The binder covers a largely basic surface of a bacterial transcriptional regulator. Part of this surface is helical, and beside the helices two short strands are joined by a turn that carries an arginine. The binder is an antibody Fv.

Target: MIPSKLTKNYYSIGEVAKMFNLNTSALRFWEKEFSELKPKTNSRGVRKYTPKNIEIIGKIHHLIKERGFTIKGAKEKYKTNPTESFNTDELIQRLQKIKQSMESLKKQIDITK

Starting design: VH: EVKLEESGGGLVQPGGSMKLSCVASGISIDDYRFSWVRQSPEKGLEWVAEILSKKLNYATHYAASVKGRFTISRDDSKSSVYLQMNNLRPEDTGIYYCTTARQDEGLMKYWGQGTSLTVSS VL: DIVLTQSPASLAVSLGQRATISCRASESLDGYEFGDLNWFQQRPGQPPKLLIYAADNLESGVPARFSGSGSGTDFSLNIHPMEEDDTAMYFCQQSTGDSDTFGGGTKLEIK

Predicted structure:
């Protein structure tokens, strides 16, 4: 489920994975591949994501899922345009668009009933 | 599929010692945090100890009630976690569960069936 | 140490009705970057099972009739509609800093 806005200061890896309809393994992989994505961790190694971290994930998701970049291409694009800004409102709009696209695709699949 | 199996419980006199084992299967445990949680009718569920993954240098933490008497350890090559319990007291009586999740989740996601410890005079 | 106080200690609910279990923390969890409130179910003769993490997130495979809510010091677990399989002990749990603590538990059964 994608929230209509980011009201919390910190989100768990499970929460963020749900926002983007990803497995937690995909988020861990992106963290290794994109040095800009540095979620907070504590001394016990627990990982939490800030709204800024989620903004970065949204950029990566956009490049890979909407623009069709490979991981290598997305890394290069992100490096050449690091100042491309998103704000919380823009991120919410993109998350809502992703939700709508997935709901539309689900309806098309269900047509075969 | 992650599976945890505890062993080593039994009956022991106060002041005695016991070593519990937890064997994990279905995963490589090097990214996993392990905890021991015990349960008794009087105290319910009580966290006892944790041992962090290799990446966090196997750091350990203990509940105040067991600190200095219990030692948690792990052997990743055997997919095993241990709890050495010394100077046992009647209040240590209970079912001891091994529980784990990936280090970065900070959860108690997988649980064994537990092993029973009775400390009786 | 953060003390978790559950209420009620025991609850009987008619099949199909709503069960609500409360958990109060001795201090606010909102001020902690890594403070989480989780819920566990323990059926008779079984180990605890994670139901809800971070106050309101269902663990994989948990039915949608379970829900969590709350923040700060006051948290709730709701079960609606109540089913026979929900007869169990329920525990809240917090993780902050270097330790974890559990609530005292709530016994839930069919009326």
């Amino acid at each position: 489920m994608i929230p209509s806005k980011l009201t919390k200061n910190y989100y768990s890896i499970g929460e963020v994975a749900k926002m983007f309809n990803l497995n937690t393994s995909a988020l861990r992989f992106w963290e290794k591949e994109f040095s800009e994505l540095k979620p907070k961790t504590n001394s016990r190694g627990v990982r939490k994501y800030t709204p800024k971290n989620i903004e970065i994930i949204g950029k990566i998701h956009h490049l890979i899922k909407e623009r069709g970049f490979t991981i290598k291409g997305a890394k290069e694009k992100y490096k050449t345009n690091p100042t491309e800004s998103f704000n919380t409102d823009e991120l919410i709009q993109r998350l809502q668009k992703i939700k709508q696209s997935m709901e539309s695709l689900k309806k098309q699949i269900d047509i075969t009933k | 599929e992650v599976k945890l199996e505890e062993s080593g419980g039994g009956l022991v006199q106060p002041g005695g010692s016991m070593k519990l084992s937890c064997v994990a299967s279905g995963i490589s445990i090097d990214d996993y945090r392990f905890s021991w949680v015990r349960q008794s009718p009087e105290k319910g569920l009580e966290w006892v100890a944790e041992i962090l993954s290799k990446k966090l240098n196997y750091a350990t933490h203990y509940a105040a009630s067991v600190k200095g008497r219990f030692t948690i350890s792990r052997d990743d090559s055997k997919s095993s976690v241990y709890l050495q319990m010394n100077n046992l007291r009647p209040e240590d009586t209970g079912i001891y569960y091994c529980t784990t999740a990936r280090q970065d989740e900070g959860l108690m996601k997988y649980w064994g069936q537990g092993t029973s410890l009775t400390v009786s005079s | 140490d953060i003390v978790l106080t559950q209420s009620p200690a025991s609850l009987a609910v008619s099949l199909g009705q709503r069960a609500t279990i409360s958990c109060r923390a001795s201090e606010s969890l909102d001020g902690y970057e890594f403070g989480d409130l989780n819920w566990f179910q323990q059926r008779p003769g079984q180990p605890p099972k994670l139901l809800i993490y971070a106050a309101d997130n269902l663990e994989s495979g948990v039915p949608a009739r379970f829900s969590g809510s709350g923040s700060g010091t006051d948290f709730s677990l709701n079960i609606h509609p109540m089913e026979e399989d929900d007869t169990a002990m329920y525990f809240c749990q917090q993780s902050t800093g270097d330790s974890d603590t559990f609530g005292g538990g709530t016994k839930l059964e069919i009326k």

The prefixes H: and L: mark the binder's heavy and light chains, and residues without a prefix belong to the target. Numbering is sequential along each chain, not by an antibody scheme. All structures and changes in binding described here are computed; none has been measured. Each step is compared with the baseline, the best design up to that point.

## Step 1: H:Arg33Lys

In CDR-H1, H:Arg33 lies close to the like charge of Arg44. In the prediction, H:Arg33Lys seems not to matter for binding. The lysine has no steady target contact, so any repulsion it relieves is presumably minor. The baseline is unchanged.

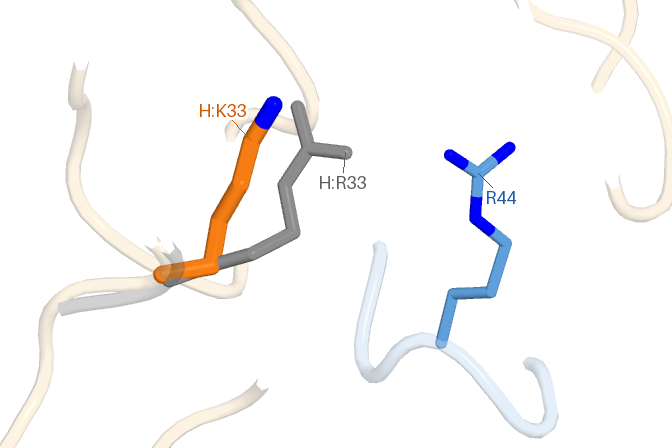
H:Arg33Lys near Arg44, with the old side chain in gray, the new one in orange and the target in blue. Here and below, any dashes link polar atoms that lie close in one sampled model; some don't hold up in repeat predictions, and the text doesn't count them.

## Step 2: H:Glu50Asp

This substitution shortens H:Glu50, a CDR-H2 residue that forms a salt bridge with Arg44. The variant is expected to keep the baseline's affinity. Aspartate makes the same bridge, which suggests that the flexible arginine accommodates either length of acid. Glutamate stays.

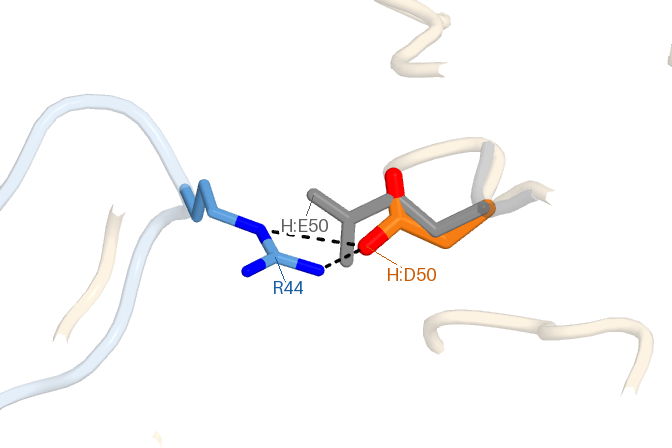
H:Glu50Asp and Arg44, with the old binder superimposed on the new pose.

## Step 3: L:Ser99Ala

L:Ser99, in CDR-L3, only grazes Arg44. Removing its hydroxyl with L:Ser99Ala likely leaves the modelled complex formation unaffected. Alanine is equally peripheral, so the hydroxyl appears to contribute little. The substitution is not carried forward.

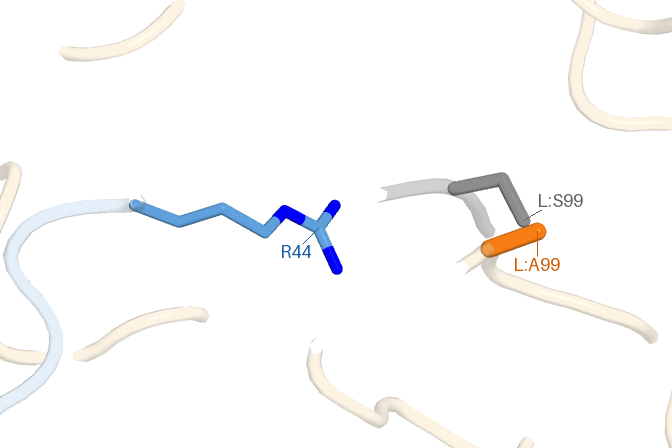
L:Ser99Ala beside Arg44.

## Step 4: L:Tyr53Phe

The framework residue L:Tyr53 rests on Gly14, where the absence of a side chain exposes the helix backbone. L:Tyr53Phe probably improves binding, as computed, and enters the baseline. Phenylalanine lies against Gly14, Glu15 and Lys18, while L:Ala54 also meets Glu15. Without its hydroxyl, the ring may settle more closely onto the helix, apparently enough to offset a new approach of L:Asp36 to the like-charged Glu15.

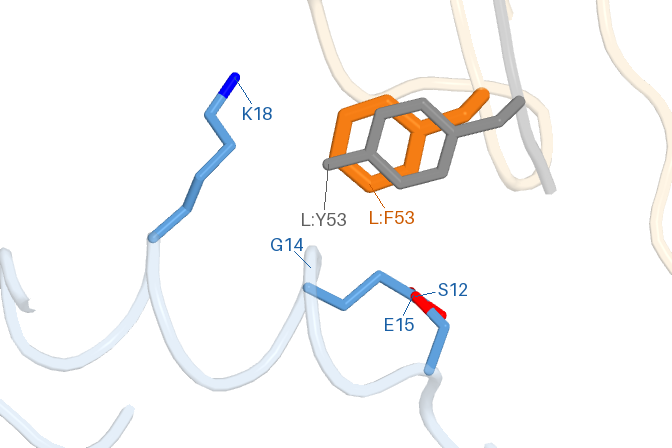
L:Tyr53Phe with Ser12, Gly14, Glu15 and Lys18.

## Step 5: H:Gln103Leu

In CDR-H3, H:Gln103 hydrogen-bonds to the backbone of Arg44 and sits against Gly45. H:Gln103Leu seems to help predicted binding and is carried forward. Leucine keeps the Gly45 contact and gives up the hydrogen bond. That bond may not have repaid the cost of stripping water from the glutamine amide.

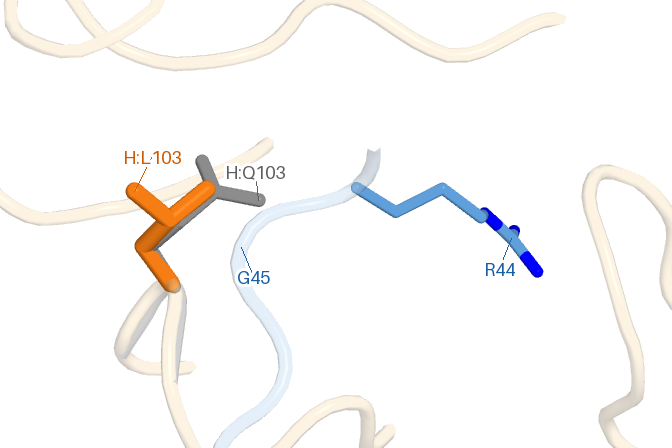
H:Gln103Leu with Arg44 and Gly45.

## Step 6: H:Asp104Tyr

H:Asp104, in CDR-H3, forms salt bridges with Arg28 and Arg47; it also packs against Arg47 and shares a backbone hydrogen bond with it. The H:Asp104Tyr variant is predicted to lose a great deal of affinity and is discarded. Tyrosine contacts Thr41, hydrogen-bonds to Arg47 and moves the backbone pairing to Gly45, with smaller rearrangements nearby. These contacts apparently cannot replace a carboxylate that compensates both arginines.

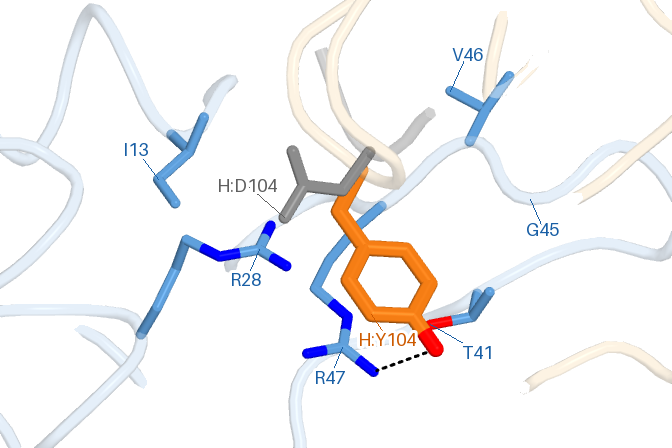
H:Asp104Tyr with Ile13, Arg28, Thr41, Gly45, Val46 and Arg47.

## Step 7: L:Gly35Ala

L:Gly35, in CDR-L1, makes only glancing contact with Lys48. According to the prediction, L:Gly35Ala likely has no effect on complex formation. Alanine is just as marginal a contact, so the loop seems to accept a methyl group without profiting from it. Glycine remains.

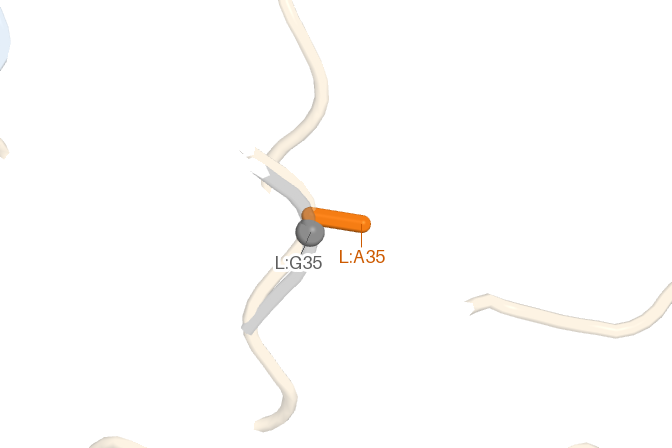
L:Gly35Ala, with no target residue close enough to be drawn.

## Step 8: H:Ser28Asp

H:Ser28, in CDR-H1, has no consistent contact with the target. H:Ser28Asp probably makes no difference to computed binding and is not kept. The aspartate finds no partner either, suggesting that negative charge needs specific placement even against a basic surface.

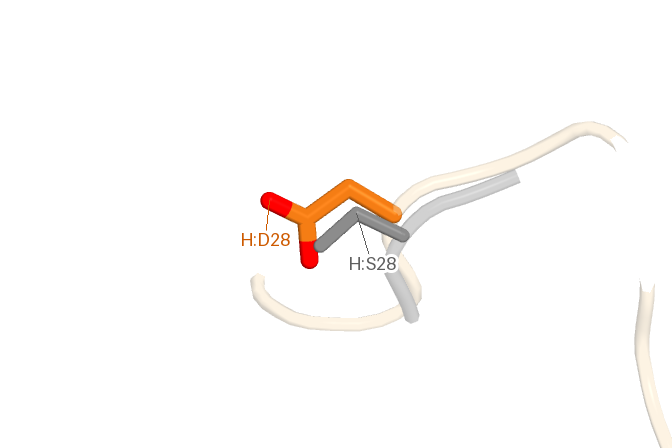
H:Ser28Asp, with no target residue near enough to appear.

## Step 9: H:Leu103Ala

H:Leu103 rests on Gly45. Truncating it with H:Leu103Ala seems immaterial to predicted binding, and leucine stays. Alanine merely brushes Arg44, Gly45 and Val46. Leucine's gain over glutamine may therefore owe more to removal of the amide than to packing.

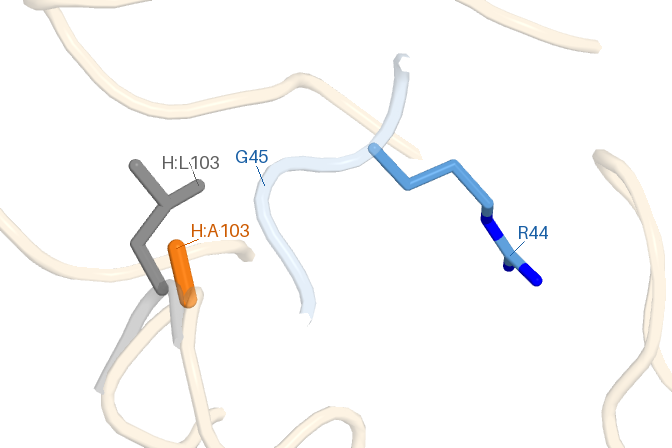
H:Leu103Ala with Arg44 and Gly45.

## Step 10: H:Glu50Pro

This substitution puts proline in place of H:Glu50, the salt-bridge partner of Arg44. The variant is expected to lose much of its affinity and is dropped. It yields no reliable pose, so its contacts cannot be read. Proline removes the charge that aspartate preserved, but may also distort the binder's backbone, and the two effects cannot be separated.

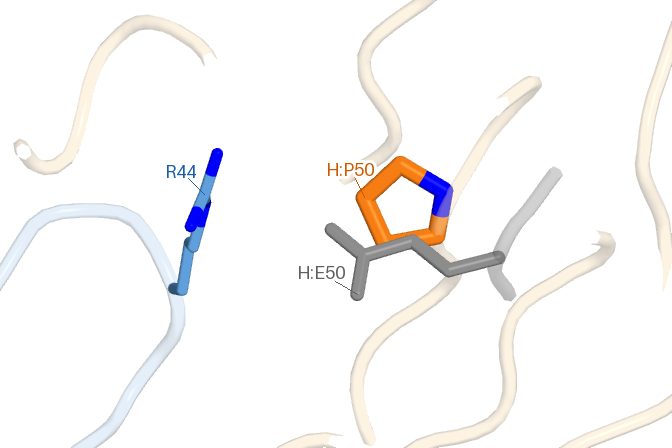
H:Glu50Pro with Arg44.

## Step 11: H:Glu105Tyr

H:Glu105, in CDR-H3, forms a salt bridge with Arg28. H:Glu105Tyr likely disfavors formation of the modelled complex, so the acid is retained. Tyrosine lies against Ile13 and Gly14 instead. This packing seems worth less than the lost charge pair, although the penalty is milder than at H:Asp104.

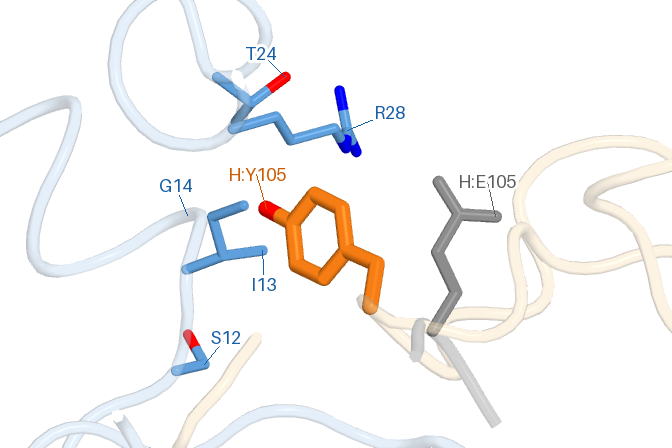
H:Glu105Tyr with Ser12, Ile13, Gly14, Thr24 and Arg28.

## Step 12: H:Leu103Tyr

Here an aromatic ring replaces H:Leu103, which contacts Gly45. By the prediction, H:Leu103Tyr probably impairs binding, and it is set aside. Tyrosine keeps that contact and adds a hydrogen bond to Arg47, while H:Leu56 also reaches Gly45. The contacts do not explain the loss; a large side chain with a polar tip may fit poorly beside the turn.

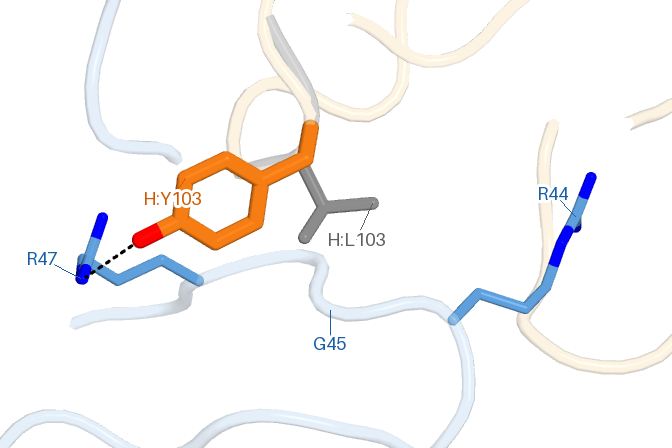
H:Leu103Tyr with Arg44, Gly45 and Arg47.

## Step 13: L:Phe53Arg

L:Phe53 covers Gly14, Glu15 and Lys18. L:Phe53Arg seems to hurt predicted binding severely and is rejected. Arginine holds no steady contact, even with the acidic Glu15, and L:Ala54 loses its packing there. New contacts from L:Asp56 to Lys8 and L:Asn57 to Glu15 do not compensate. This patch appears to favor a flat, nonpolar ring over a flexible, charged chain.

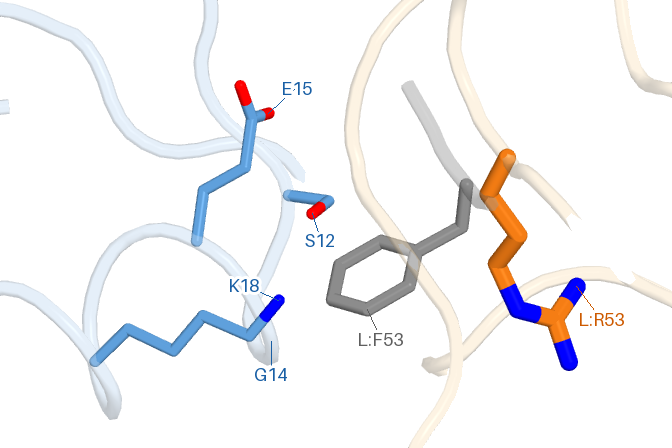
L:Phe53Arg with Ser12, Gly14, Glu15 and Lys18.

## Step 14: H:Ser53Thr/H:Arg102Tyr/L:Asp98Ser

H:Ser53, in CDR-H2, has no steady target contact; H:Arg102, in CDR-H3, lies near the like charge of Arg28; and L:Asp98, in CDR-L3, skims Arg44. The combined variant is predicted to gain affinity and becomes the baseline.

H:Tyr102 packs against Arg28, while H:Thr53 and L:Ser98 remain as peripheral as their predecessors, and H:Leu56 loses contact with Arg44. Exchanging repulsion for an aromatic ring against arginine is a plausible cause, but the gain cannot be assigned to any one substitution.

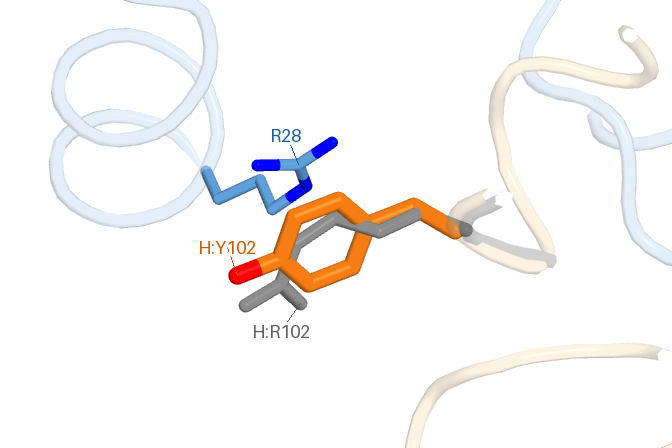
H:Arg102Tyr with Arg28.

## Step 15: H:Tyr102Lys

This substitution replaces the ring of H:Tyr102, which lies against Arg28, with lysine. H:Tyr102Lys likely works against complex formation in the model, and tyrosine stays. Positive charge again sits near Arg28, and a backbone hydrogen bond to Arg44 shifts from L:Thr96 to L:Gly97. Lost packing and renewed repulsion could each contribute. The result supports tyrosine here, though it does not isolate its share of the previous gain.

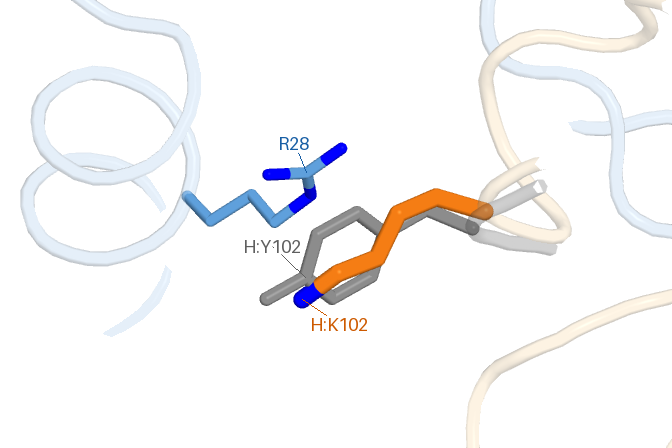
H:Tyr102Lys with Arg28.

## Step 16: H:Leu103Tyr

H:Leu103 still rests on Gly45, and its replacement is now tested next to H:Tyr102. H:Leu103Tyr probably weakens computed binding again and is not kept. This time the ring only grazes Arg28, Arg44, Gly45 and Arg47. H:Glu105 loses its packing on Ile13, while H:Arg33 gains a hydrogen bond to the Arg44 backbone. A loss in both backgrounds, with different contacts, suggests that tyrosine itself suits this position poorly.

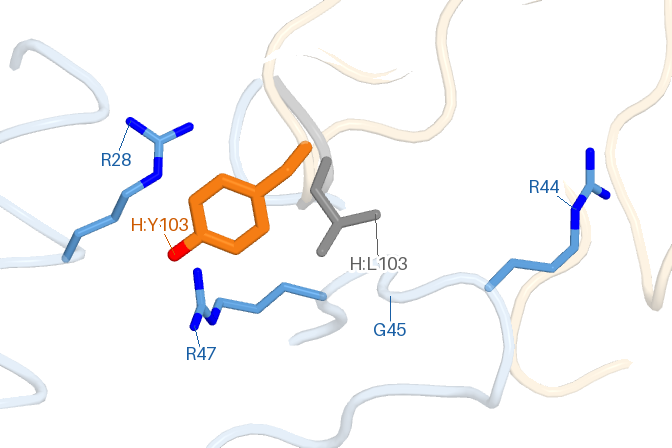
H:Leu103Tyr with Arg28, Arg44, Gly45 and Arg47.

## Step 17: L:Asn57His

In CDR-L2, L:Asn57 sits against Lys18. L:Asn57His seems to leave predicted binding about the same, so asparagine remains. Histidine contacts both Glu15 and Lys18, and L:Tyr32 gains contacts with Lys40 and Thr41. However, L:Asp36 loses its salt bridge with Lys48 and H:Asp104 its packing on Arg28, so gains and losses may cancel.

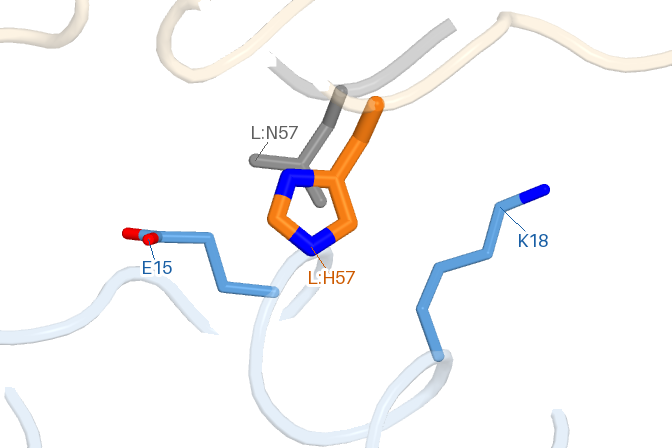
L:Asn57His with Glu15 and Lys18.

## The resulting design

The best design is the baseline established in step 14, which differs from the start by H:Ser53Thr/H:Arg102Tyr/H:Gln103Leu/L:Tyr53Phe/L:Asp98Ser. It is predicted to bind far better than the starting design, with moderate confidence in its modelled interface.

Final design: VH: EVKLEESGGGLVQPGGSMKLSCVASGISIDDYRFSWVRQSPEKGLEWVAEILTKKLNYATHYAASVKGRFTISRDDSKSSVYLQMNNLRPEDTGIYYCTTAYLDEGLMKYWGQGTSLTVSS VL: DIVLTQSPASLAVSLGQRATISCRASESLDGYEFGDLNWFQQRPGQPPKLLIFAADNLESGVPARFSGSGSGTDFSLNIHPMEEDDTAMYFCQQSTGSSDTFGGGTKLEIK

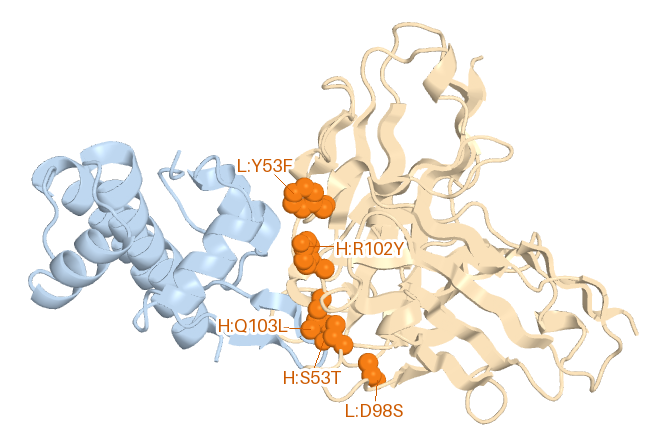
The whole final complex, with the target in pale blue, the binder in pale orange and side chains that differ from the start as orange spheres.

The predictions favor a binder that meets the target's arginines with well-placed acids. H:Asp104 bridges Arg28 and Arg47, H:Glu105 also pairs with Arg28, and either glutamate or aspartate at H:50 serves Arg44. L:Asp100 and L:Asp36 add salt bridges to Arg44 and Lys48, though neither is tested by substitution.

Around these charge pairs, the favored side chains are phenylalanine at L:53 over the helix at Gly14, tyrosine at H:102 against Arg28, and a small or medium aliphatic residue at H:103 beside Gly45. The conservative changes tried at H:33, L:35, L:57 and L:99 matter little, as does an acid out of the target's reach at H:28. The predictions argue against trading the CDR-H3 acids for tyrosine, against proline at H:50 or tyrosine at H:103, and against positive charge at L:53 or H:102.